# Recognition of a DUF86 domain-containing protein by a nanobody

A protein surface that mixes charged and nonpolar side chains poses a problem of desolvation. Covering its hydrocarbon is favorable, but any charge stripped of water along the way needs a new partner. The target here, a bacterial DUF86 domain-containing protein, presents such a site: a largely helical face where arginine, aspartate and histidine lie among leucines and isoleucines. The binder is a nanobody of 125 residues.

Target sequence: MLSPEDAVRLRHMLEATEKAMTFSKNRTRADLDTDEQLTLALTRLLEIIGEAAAAVSESVRNQDTGISWRAIIGTRNRLIHGYFDVDKDIIWKIISQDLPHLLAELRRRLA

Starting binder sequence: DVQLVESGGGLVQPGGSLRLSCAASGRTFSIYTMGWFRQAPGKEREFVVAIDWDGYTNDAVSLEGRFTISRDNAKNTVYLQINSLRPEDTAVYYCASLKLIFVNDPLNLNSYGYWGQGTLVTVSS

Predicted complex (target, then binder):
């Protein structure tokens, strides 16, 4: 059973995941090359997911082997290679391929 | 498409060492967890060791640290150093890549979506 604090952190992850999927609906990888507002929004949402994940208690993270907590928490280090250098290919792969699965896992844990 | 090709297998004496290589192609190799599994004759494929994007590793406790994974992202290659070889280490060794980045279990073979054909290691008794 989740503590109230951990449940809040999972809910923040869930909400940011839902927003990222909403913002990317009917979009393509190529849109990240032309829509700076979209790219910045998706990047920030992934950072929010990582920040919320880092705030989840270590005991919950250690017991939950179905979510790659280290990968989520370390997302910023993977995505940003300099002040203005963002890896759009990695952003798109996470948004399009990983987030639907993360959404399902977060919903299951908050049910 | 992702392709993984293992090499470096062969016949070794007990107490010896081998270094296996896995050449990867077909996607951004550096962002995925890579793993090594093995399958001895008549046994199920079993987890050996895995390495994350940042170099963090998970290894099977029963193997007592004799198996060391490393990666060279510039060459798209993963290595398995096997030390202090024993006859029970005889197996086909498989390189594998996870399907997803955020939702996976590196110890669970069902989390891996891409597999090499394997390389045979034989340790003579």
């Amino acid at each position: 059973m989740l503590s109230p604090e951990d449940a809040v952190r999972l809910r923040h992850m869930l909400e940011a995941t839902e927003k990222a999927m909403t913002f990317s609906k009917n979009r393509t990888r190529a849109d990240l090359d032309t829509d700076e507002q979209l790219t910045l929004a998706l990047t920030r949402l992934l950072e929010i997911i990582g920040e919320a994940a880092a705030a989840v208690s270590e005991s919950v993270r250690n017991q939950d082997t179905g979510i790659s907590w280290r990968a989520i928490i370390g997302t910023r280090n993977r995505l940003i290679h300099g002040y203005f250098d963002v890896d759009k290919d990695i952003i798109w792969k996470i948004i399009s391929q990983d987030l639907p699965h993360l959404l399902a896992e977060l919903r299951r844990r908050l049910a | 498409d992702v392709q993984l090709v293992e090499s470096g297998g062969g016949l070794v004496q007990p107490g010896g060492s081998l270094r296996l290589s896995c050449a990867a192609s077909g996607r951004t190799f550096s962002i995925y967890t890579m793993g090594w599994f093995r399958q001895a004759p008549g046994k199920e494929r079993e987890f050996v060791v895995a390495i994350d994007w940042d170099g963090y590793t998970n290894d099977a406790v029963s193997l007592e640290g004799r198996f060391t994974i490393s990666r060279d992202n510039a060459k798209n290659t993963v290595y398995l150093q096997i030390n202090s070889l024993r006859p029970e280490d005889t197996a086909v060794y498989y390189c594998a890549s996870l399907k997803l980045i955020f939702v996976n279990d590196p110890l669970n073979l069902n989390s891996y979506g891409y597999w090499g054909q394997g390389t045979l290691v034989t340790v003579s008794s």

Residues are numbered sequentially along each chain, without an antibody numbering scheme. All structures and binding effects described here are computed predictions, and none comes from experiment.

At the outset, all three of the binder's recognition loops touch the target. CDR1 reaches target R78 and I90, CDR2 gathers around target R70, and CDR3 lies against target residues that include I72, T75, I94 and D98. Each trial makes one mutation in the parent, the best design so far.

Trial 1. Should I be changed to A at position 101, predicted recognition of the target improves. In CDR3, the isoleucine rests against target I94 and D98, and its backbone hydrogen-bonds to the latter. With alanine the binder shifts, and the backbone bonds to target T75 instead. Binder W53 leaves target R78 for R70 and I73. The smaller side chain may let the loop settle in a way that isoleucine obstructs. The mutation is carried forward.

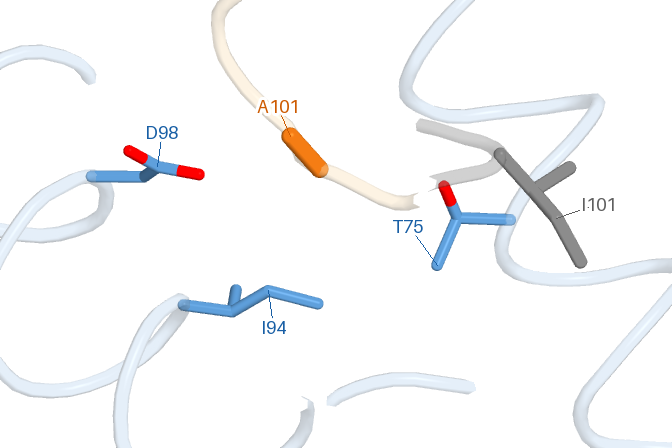
I to A at position 101, with the old binder laid onto the new pose, shows the old side chain in gray, the new in orange and target T75, I94 and D98 in blue. Only one of the repeated predictions is pictured each time, with dashes for its possible hydrogen bonds; the description keeps to bonds found in a majority of the models.

Trial 2. A change is made to the binder: V to I at position 103. The predicted outcome for binding is essentially no change. Both CDR3 residues touch target D98 and hydrogen-bond to it through the backbone. Isoleucine also reaches target H101, but the added contact appears to be worth little, and valine stays.

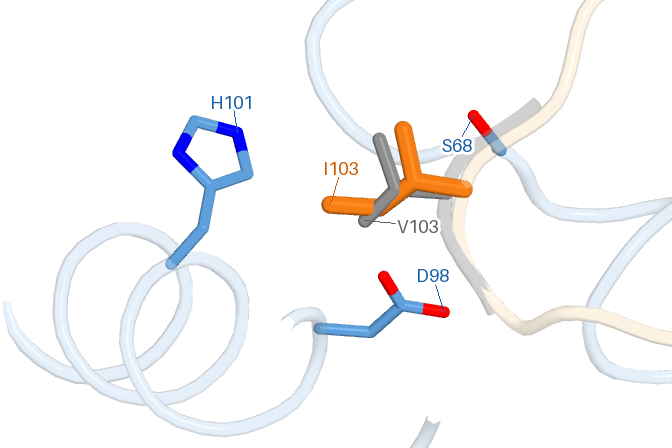
V to I at position 103, with target S68, D98 and H101.

Trial 3. Mutating Y to D at position 56 leaves the nanobody a much weaker binder in the model. The CDR2 tyrosine lies against target R70, and aspartate keeps that contact while adding a salt bridge. An exposed ion pair must compete with water, so it plausibly repays less than a broad aromatic ring beside the arginine. The parent stands.

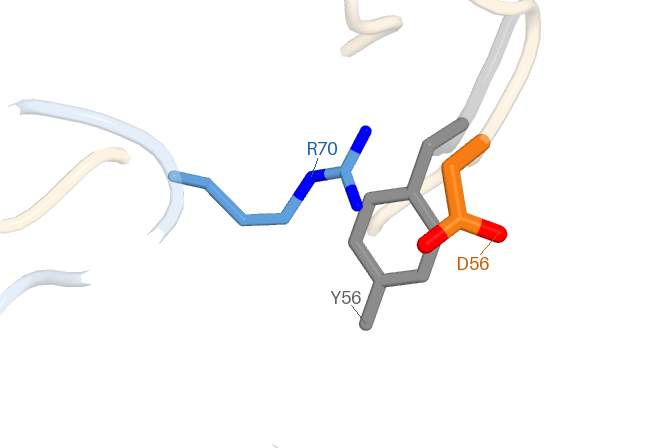
Y to D at position 56, with target R70.

Trial 4. For the variant with D to G at position 52, computed affinity relative to the parent falls sharply. This CDR2 aspartate both touches target R70 and forms a salt bridge with it, whereas glycine makes no lasting contact. Binder W53 gains a hydrogen bond to the backbone of target R70, which does not compensate. Removing the side chain probably leaves the arginine less well covered and the loop more flexible. The mutation is discarded.

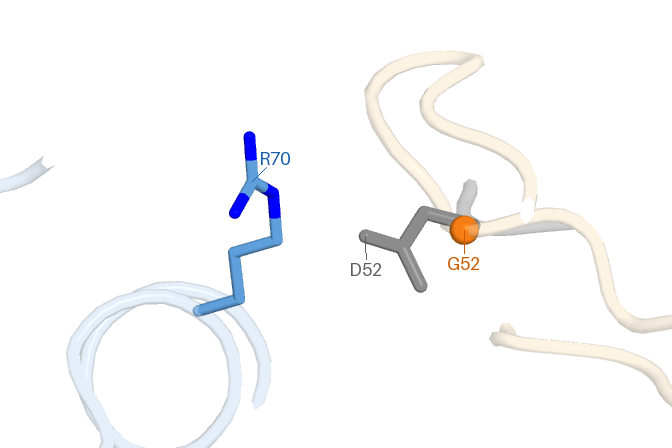
D to G at position 52, with target R70.

Trial 5. Consider L to K at position 100, which is predicted to worsen binding greatly. The CDR3 leucine sits among target T75, R78 and I90. The lysine variant cannot be placed reliably on the target, so its contacts are unknown. A likely difficulty is that it brings a positive charge into a partly nonpolar space beside an arginine. Leucine is retained.

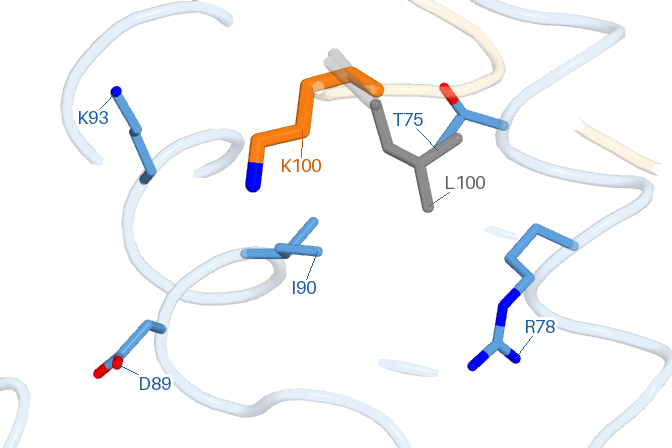
L to K at position 100, with the variant laid onto the parent's pose beside target T75, R78, D89, I90 and K93.

Trial 6. Should N be changed to D at position 104, modelled recognition deteriorates. Either CDR3 residue makes a backbone hydrogen bond to target S68, so the contacts do not explain the loss. As the side chains are almost identical in shape, the new negative charge is a possible cause. Asparagine stays.

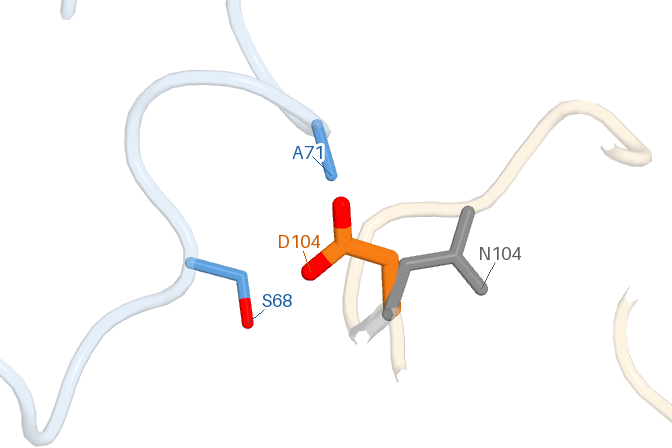
N to D at position 104, with target S68 and A71.

Trial 7. The binder receives a change of I to Y at position 31, and the predicted outcome is an improvement. In CDR1, both residues lie against target R78 and H81. The partners alone therefore do not account for the gain, although a flat, polarizable ring may suit guanidinium and imidazole groups better than a branched aliphatic chain does. This variant becomes the parent.

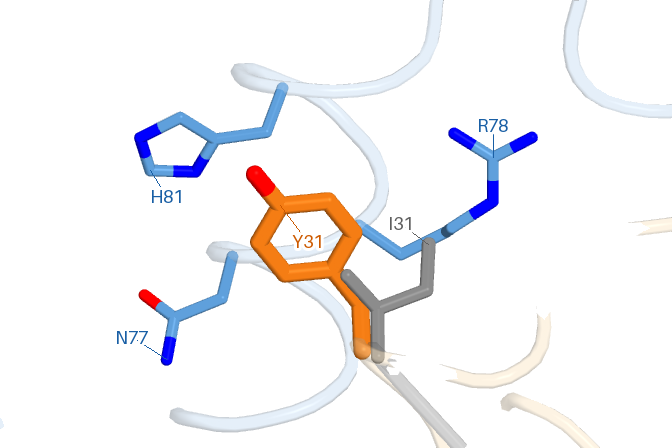
I to Y at position 31, with target N77, R78 and H81.

Trial 8. Mutating W to R at position 53 is predicted to leave a far weaker binder. The CDR2 tryptophan covers target R70, I73 and G74, where the glycine leaves room for a ring close to the helix. With arginine, no dependable arrangement of the complex emerges. Loss of the flat nonpolar surface and repulsion from the target's arginines could both contribute. Tryptophan is kept.

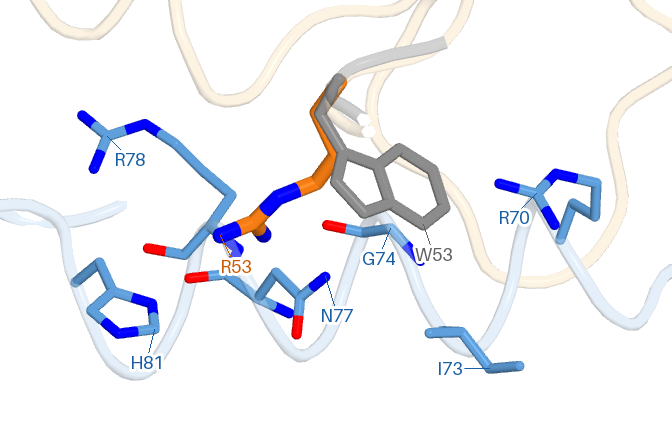
W to R at position 53, with the variant laid onto the parent's pose beside target R70, I73, G74, N77, R78 and H81.

Trial 9. For the variant with D to W at position 52, predicted affinity rises above that of the parent. Tryptophan gives up the salt bridge to target R70 but still lies against that residue and extends to target A71. Its neighbors adjust: binder W53 trades packing against target R70 for a hydrogen bond to its backbone, binder D54 closes against the same arginine, and binder Y31 reaches target N77. Taken with the glycine result, this suggests that filling the space matters more at position 52 than supplying a charge. The mutation is carried forward.

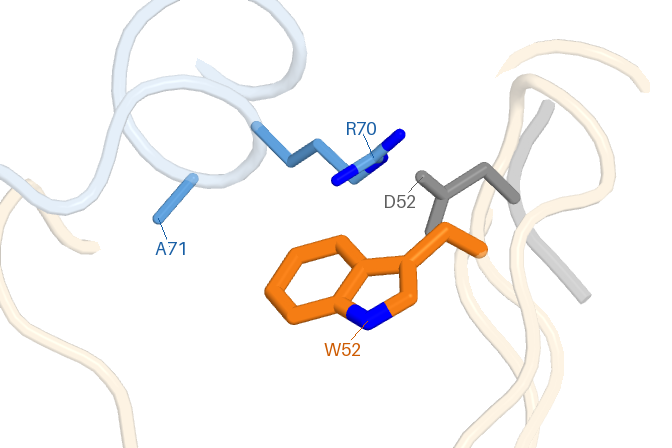
D to W at position 52, with target R70 and A71.

Trial 10. Consider K to E at position 99, which is expected to leave binding much as it is. The CDR3 lysine only grazes target R78, while glutamate forms a salt bridge with target K93. Meanwhile, the backbone of binder L98 loses its hydrogen bond to target R78. The two effects may cancel, or both may be small. The parent is unchanged.

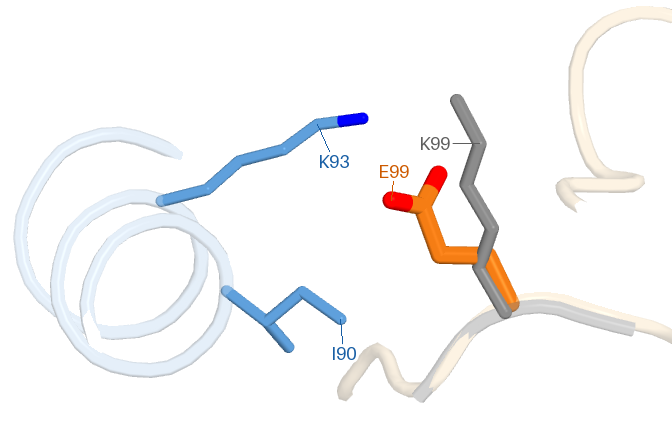
K to E at position 99, with target I90 and K93.

Trial 11. Should D be changed to Q at position 54, predicted recognition deteriorates severely. The CDR2 aspartate presses against target R70 and pairs with its charge, but neutral glutamine merely brushes target R78. The binder shifts, and its Y31 leaves target N77 and H81 for I90. With position 52 now uncharged, this salt bridge may be important in holding CDR2 in place. Aspartate stays.

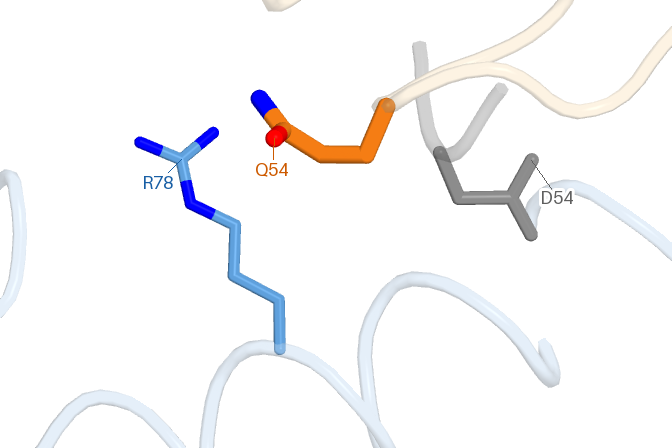
D to Q at position 54, with the old binder laid onto the new pose beside target R78.

Trial 12. A change is made in CDR3: F to M at position 102. The computed outcome for binding is a decline. Phenylalanine occupies a largely nonpolar pocket formed by target L46, I49, I72, T75, I94, D98, L99 and L102. Methionine keeps the backbone hydrogen bond to target D98 but no longer packs against the last three of these residues. The slimmer, more flexible chain seems to fill the pocket incompletely, and it is not adopted.

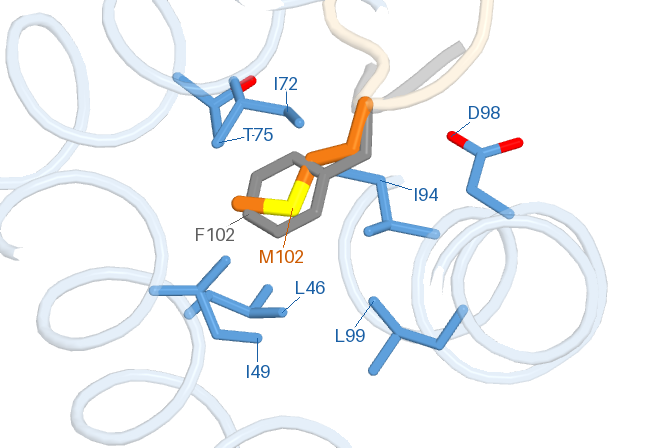
F to M at position 102, with target L46, I49, I72, T75, I94, D98 and L99.

Trial 13. Mutating F to Y at position 102 leaves a binder that is predicted to be much weaker. Tyrosine gains a hydrogen bond to target T75 and a backbone bond to target S68, but loses the phenylalanine's contacts with target L46 and I49. The binder moves, drawing its Y31 away from target N77 and H81. The hydroxyl is presumably ill suited to the nonpolar end of the pocket. Phenylalanine remains.

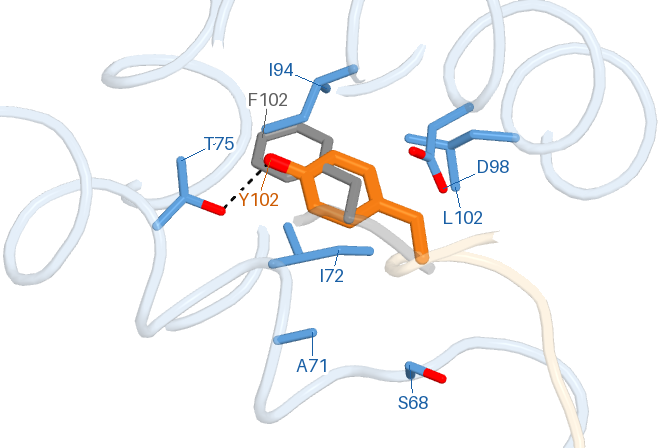
F to Y at position 102, with target S68, A71, I72, T75, I94, D98 and L102.

Trial 14. For the variant with A to E at position 101, modelled affinity falls far below the parent's. The backbone hydrogen bond to target T75 gives way to bonds with target S68 and D98. As the binder shifts, its Y31 moves from target N77 and H81 to I90, K93 and I94. Like isoleucine, glutamate may be too large for the parent's arrangement, and it also brings a negative charge near target D98. Alanine is retained.

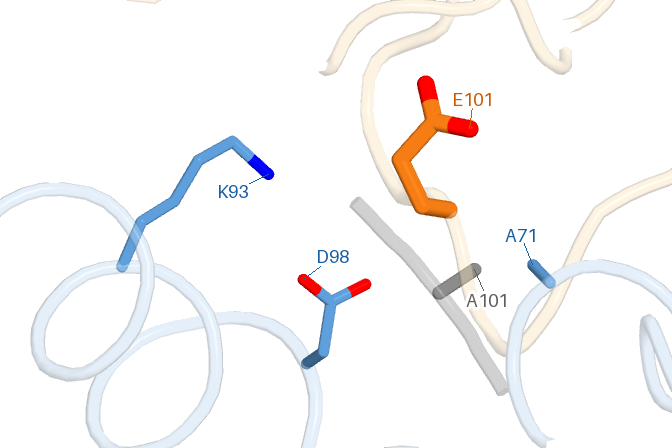
A to E at position 101, with the old binder laid onto the new pose beside target A71, K93 and D98.

Trial 15. Consider V to R at position 103, which in the model leaves binding about the same. Both side chains touch target D98 and H101. Arginine exchanges the backbone hydrogen bond to the former for a hydrogen bond to the latter, and binder R27 gains contact with target Y83. Tolerance of such different residues suggests a position partly open to solvent. The parent stands.

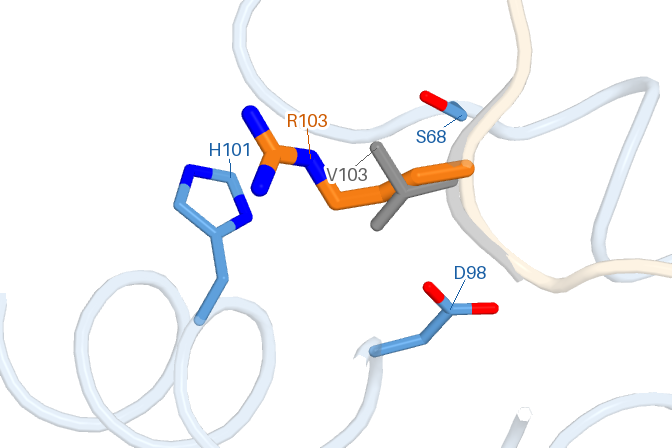
V to R at position 103, with target S68, D98 and H101.

Trial 16. Should L be changed to Y at position 100, recognition is expected to deteriorate greatly. Tyrosine abandons the leucine's place among target T75, R78 and I90 and lies against target Q97 and H101, hydrogen-bonding to the histidine. The binder is displaced, and its Y31 loses contacts with target N77, R78 and H81. The ring is probably too long and rigid for the original space. The mutation is discarded.

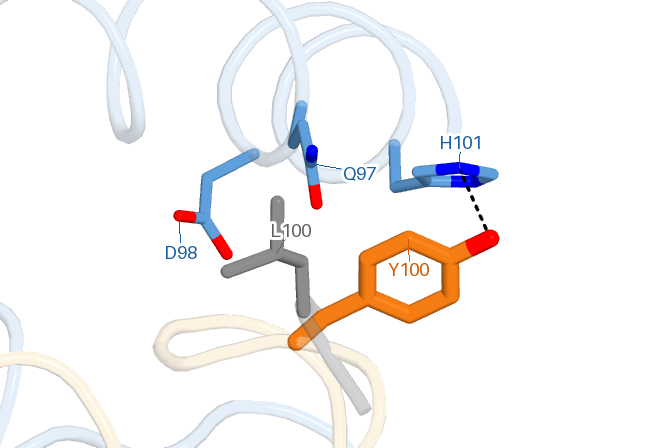
L to Y at position 100, with the old binder laid onto the new pose beside target Q97, D98 and H101.

Trial 17. The binder is changed from Y to W at position 31, and the predicted outcome is a steep decline. In the current parent, tyrosine touches target N77, R78 and H81 and hydrogen-bonds to the histidine. Tryptophan keeps target R78 but otherwise turns to T75, I90 and I94, while binder L98 loses its backbone bond to target R78. The larger ring, which lacks the hydroxyl, apparently cannot reproduce the fit beside the histidine. Tyrosine stays.

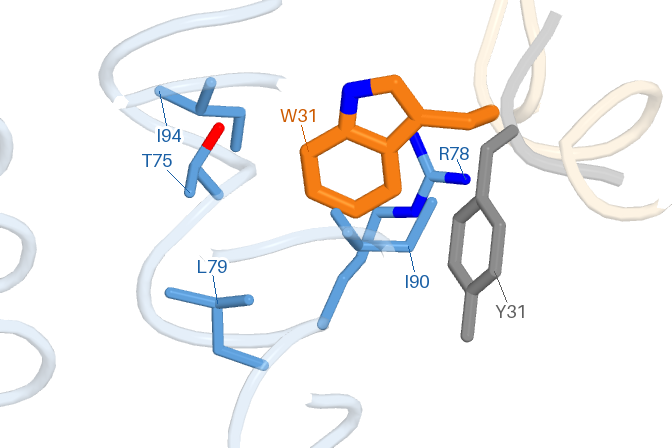
Y to W at position 31, with the old binder laid onto the new pose beside target T75, R78, L79, I90 and I94.

Trial 18. For the variant with Y to W at position 32, computed affinity stays roughly level with the parent's. Either CDR1 ring rests against target R78, and tryptophan finds no additional partner. Binder L98 again loses its backbone bond to that arginine, which suggests that this bond is not decisive by itself. The parent is kept.

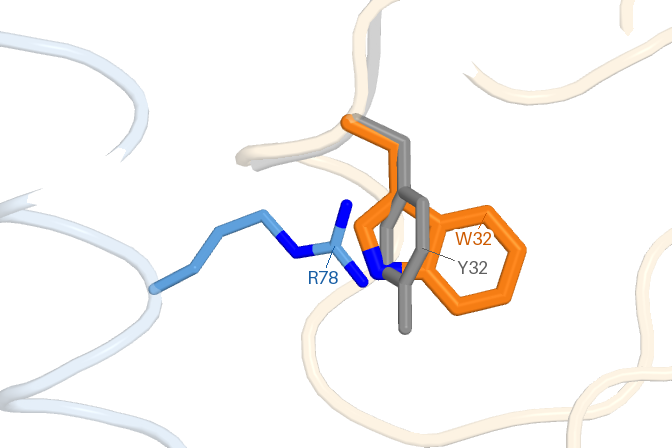
Y to W at position 32, with target R78.

The best design is the one formed in trial 9, which combines I to Y at position 31, D to W at position 52 and I to A at position 101. It is predicted to bind far better than the starting nanobody, and its interface is modelled with confidence.

Final binder sequence: DVQLVESGGGLVQPGGSLRLSCAASGRTFSYYTMGWFRQAPGKEREFVVAIWWDGYTNDAVSLEGRFTISRDNAKNTVYLQINSLRPEDTAVYYCASLKLAFVNDPLNLNSYGYWGQGTLVTVSS

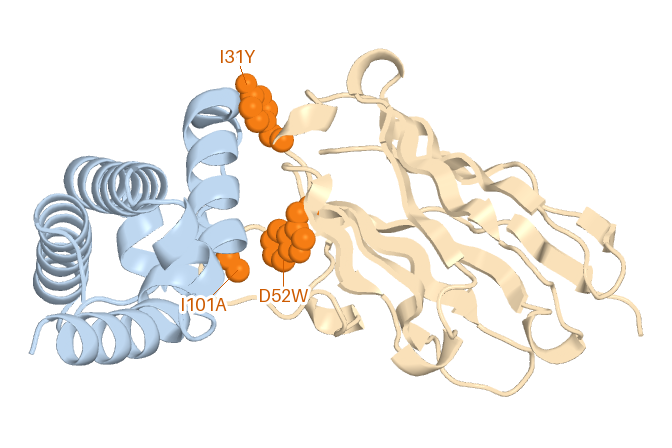
The whole final complex, with the target in pale blue, the binder in pale orange and the side chains that differ from the start as orange spheres.

The predictions favor a binder whose CDR3 closely matches the target's nonpolar surface. This means phenylalanine at position 102 for the pocket that reaches target L46 and I49, leucine at 100 against target T75, R78 and I90, and a small alanine between them, its backbone bonded to target T75. Around target R70 and the adjoining helix, they favor the binder's aromatic W52, W53 and Y56, with D54 supplying the countercharge. Beside target R78 and H81, tyrosine is the preferred residue of those tried at position 31. Binder positions 32, 99 and 103 accept the tested substitutions with little predicted effect.

The predictions argue against introducing the tested charges at binder positions 53, 56, 100, 101 and 104, removing the side chain at 52, or neutralizing 54. They also disfavor a hydroxyl or a flexible chain at 102 and added bulk at 100 or beyond tyrosine at 31. At this site, an extra salt bridge or hydrogen bond is not expected to make up for the loss of a well-fitted side chain.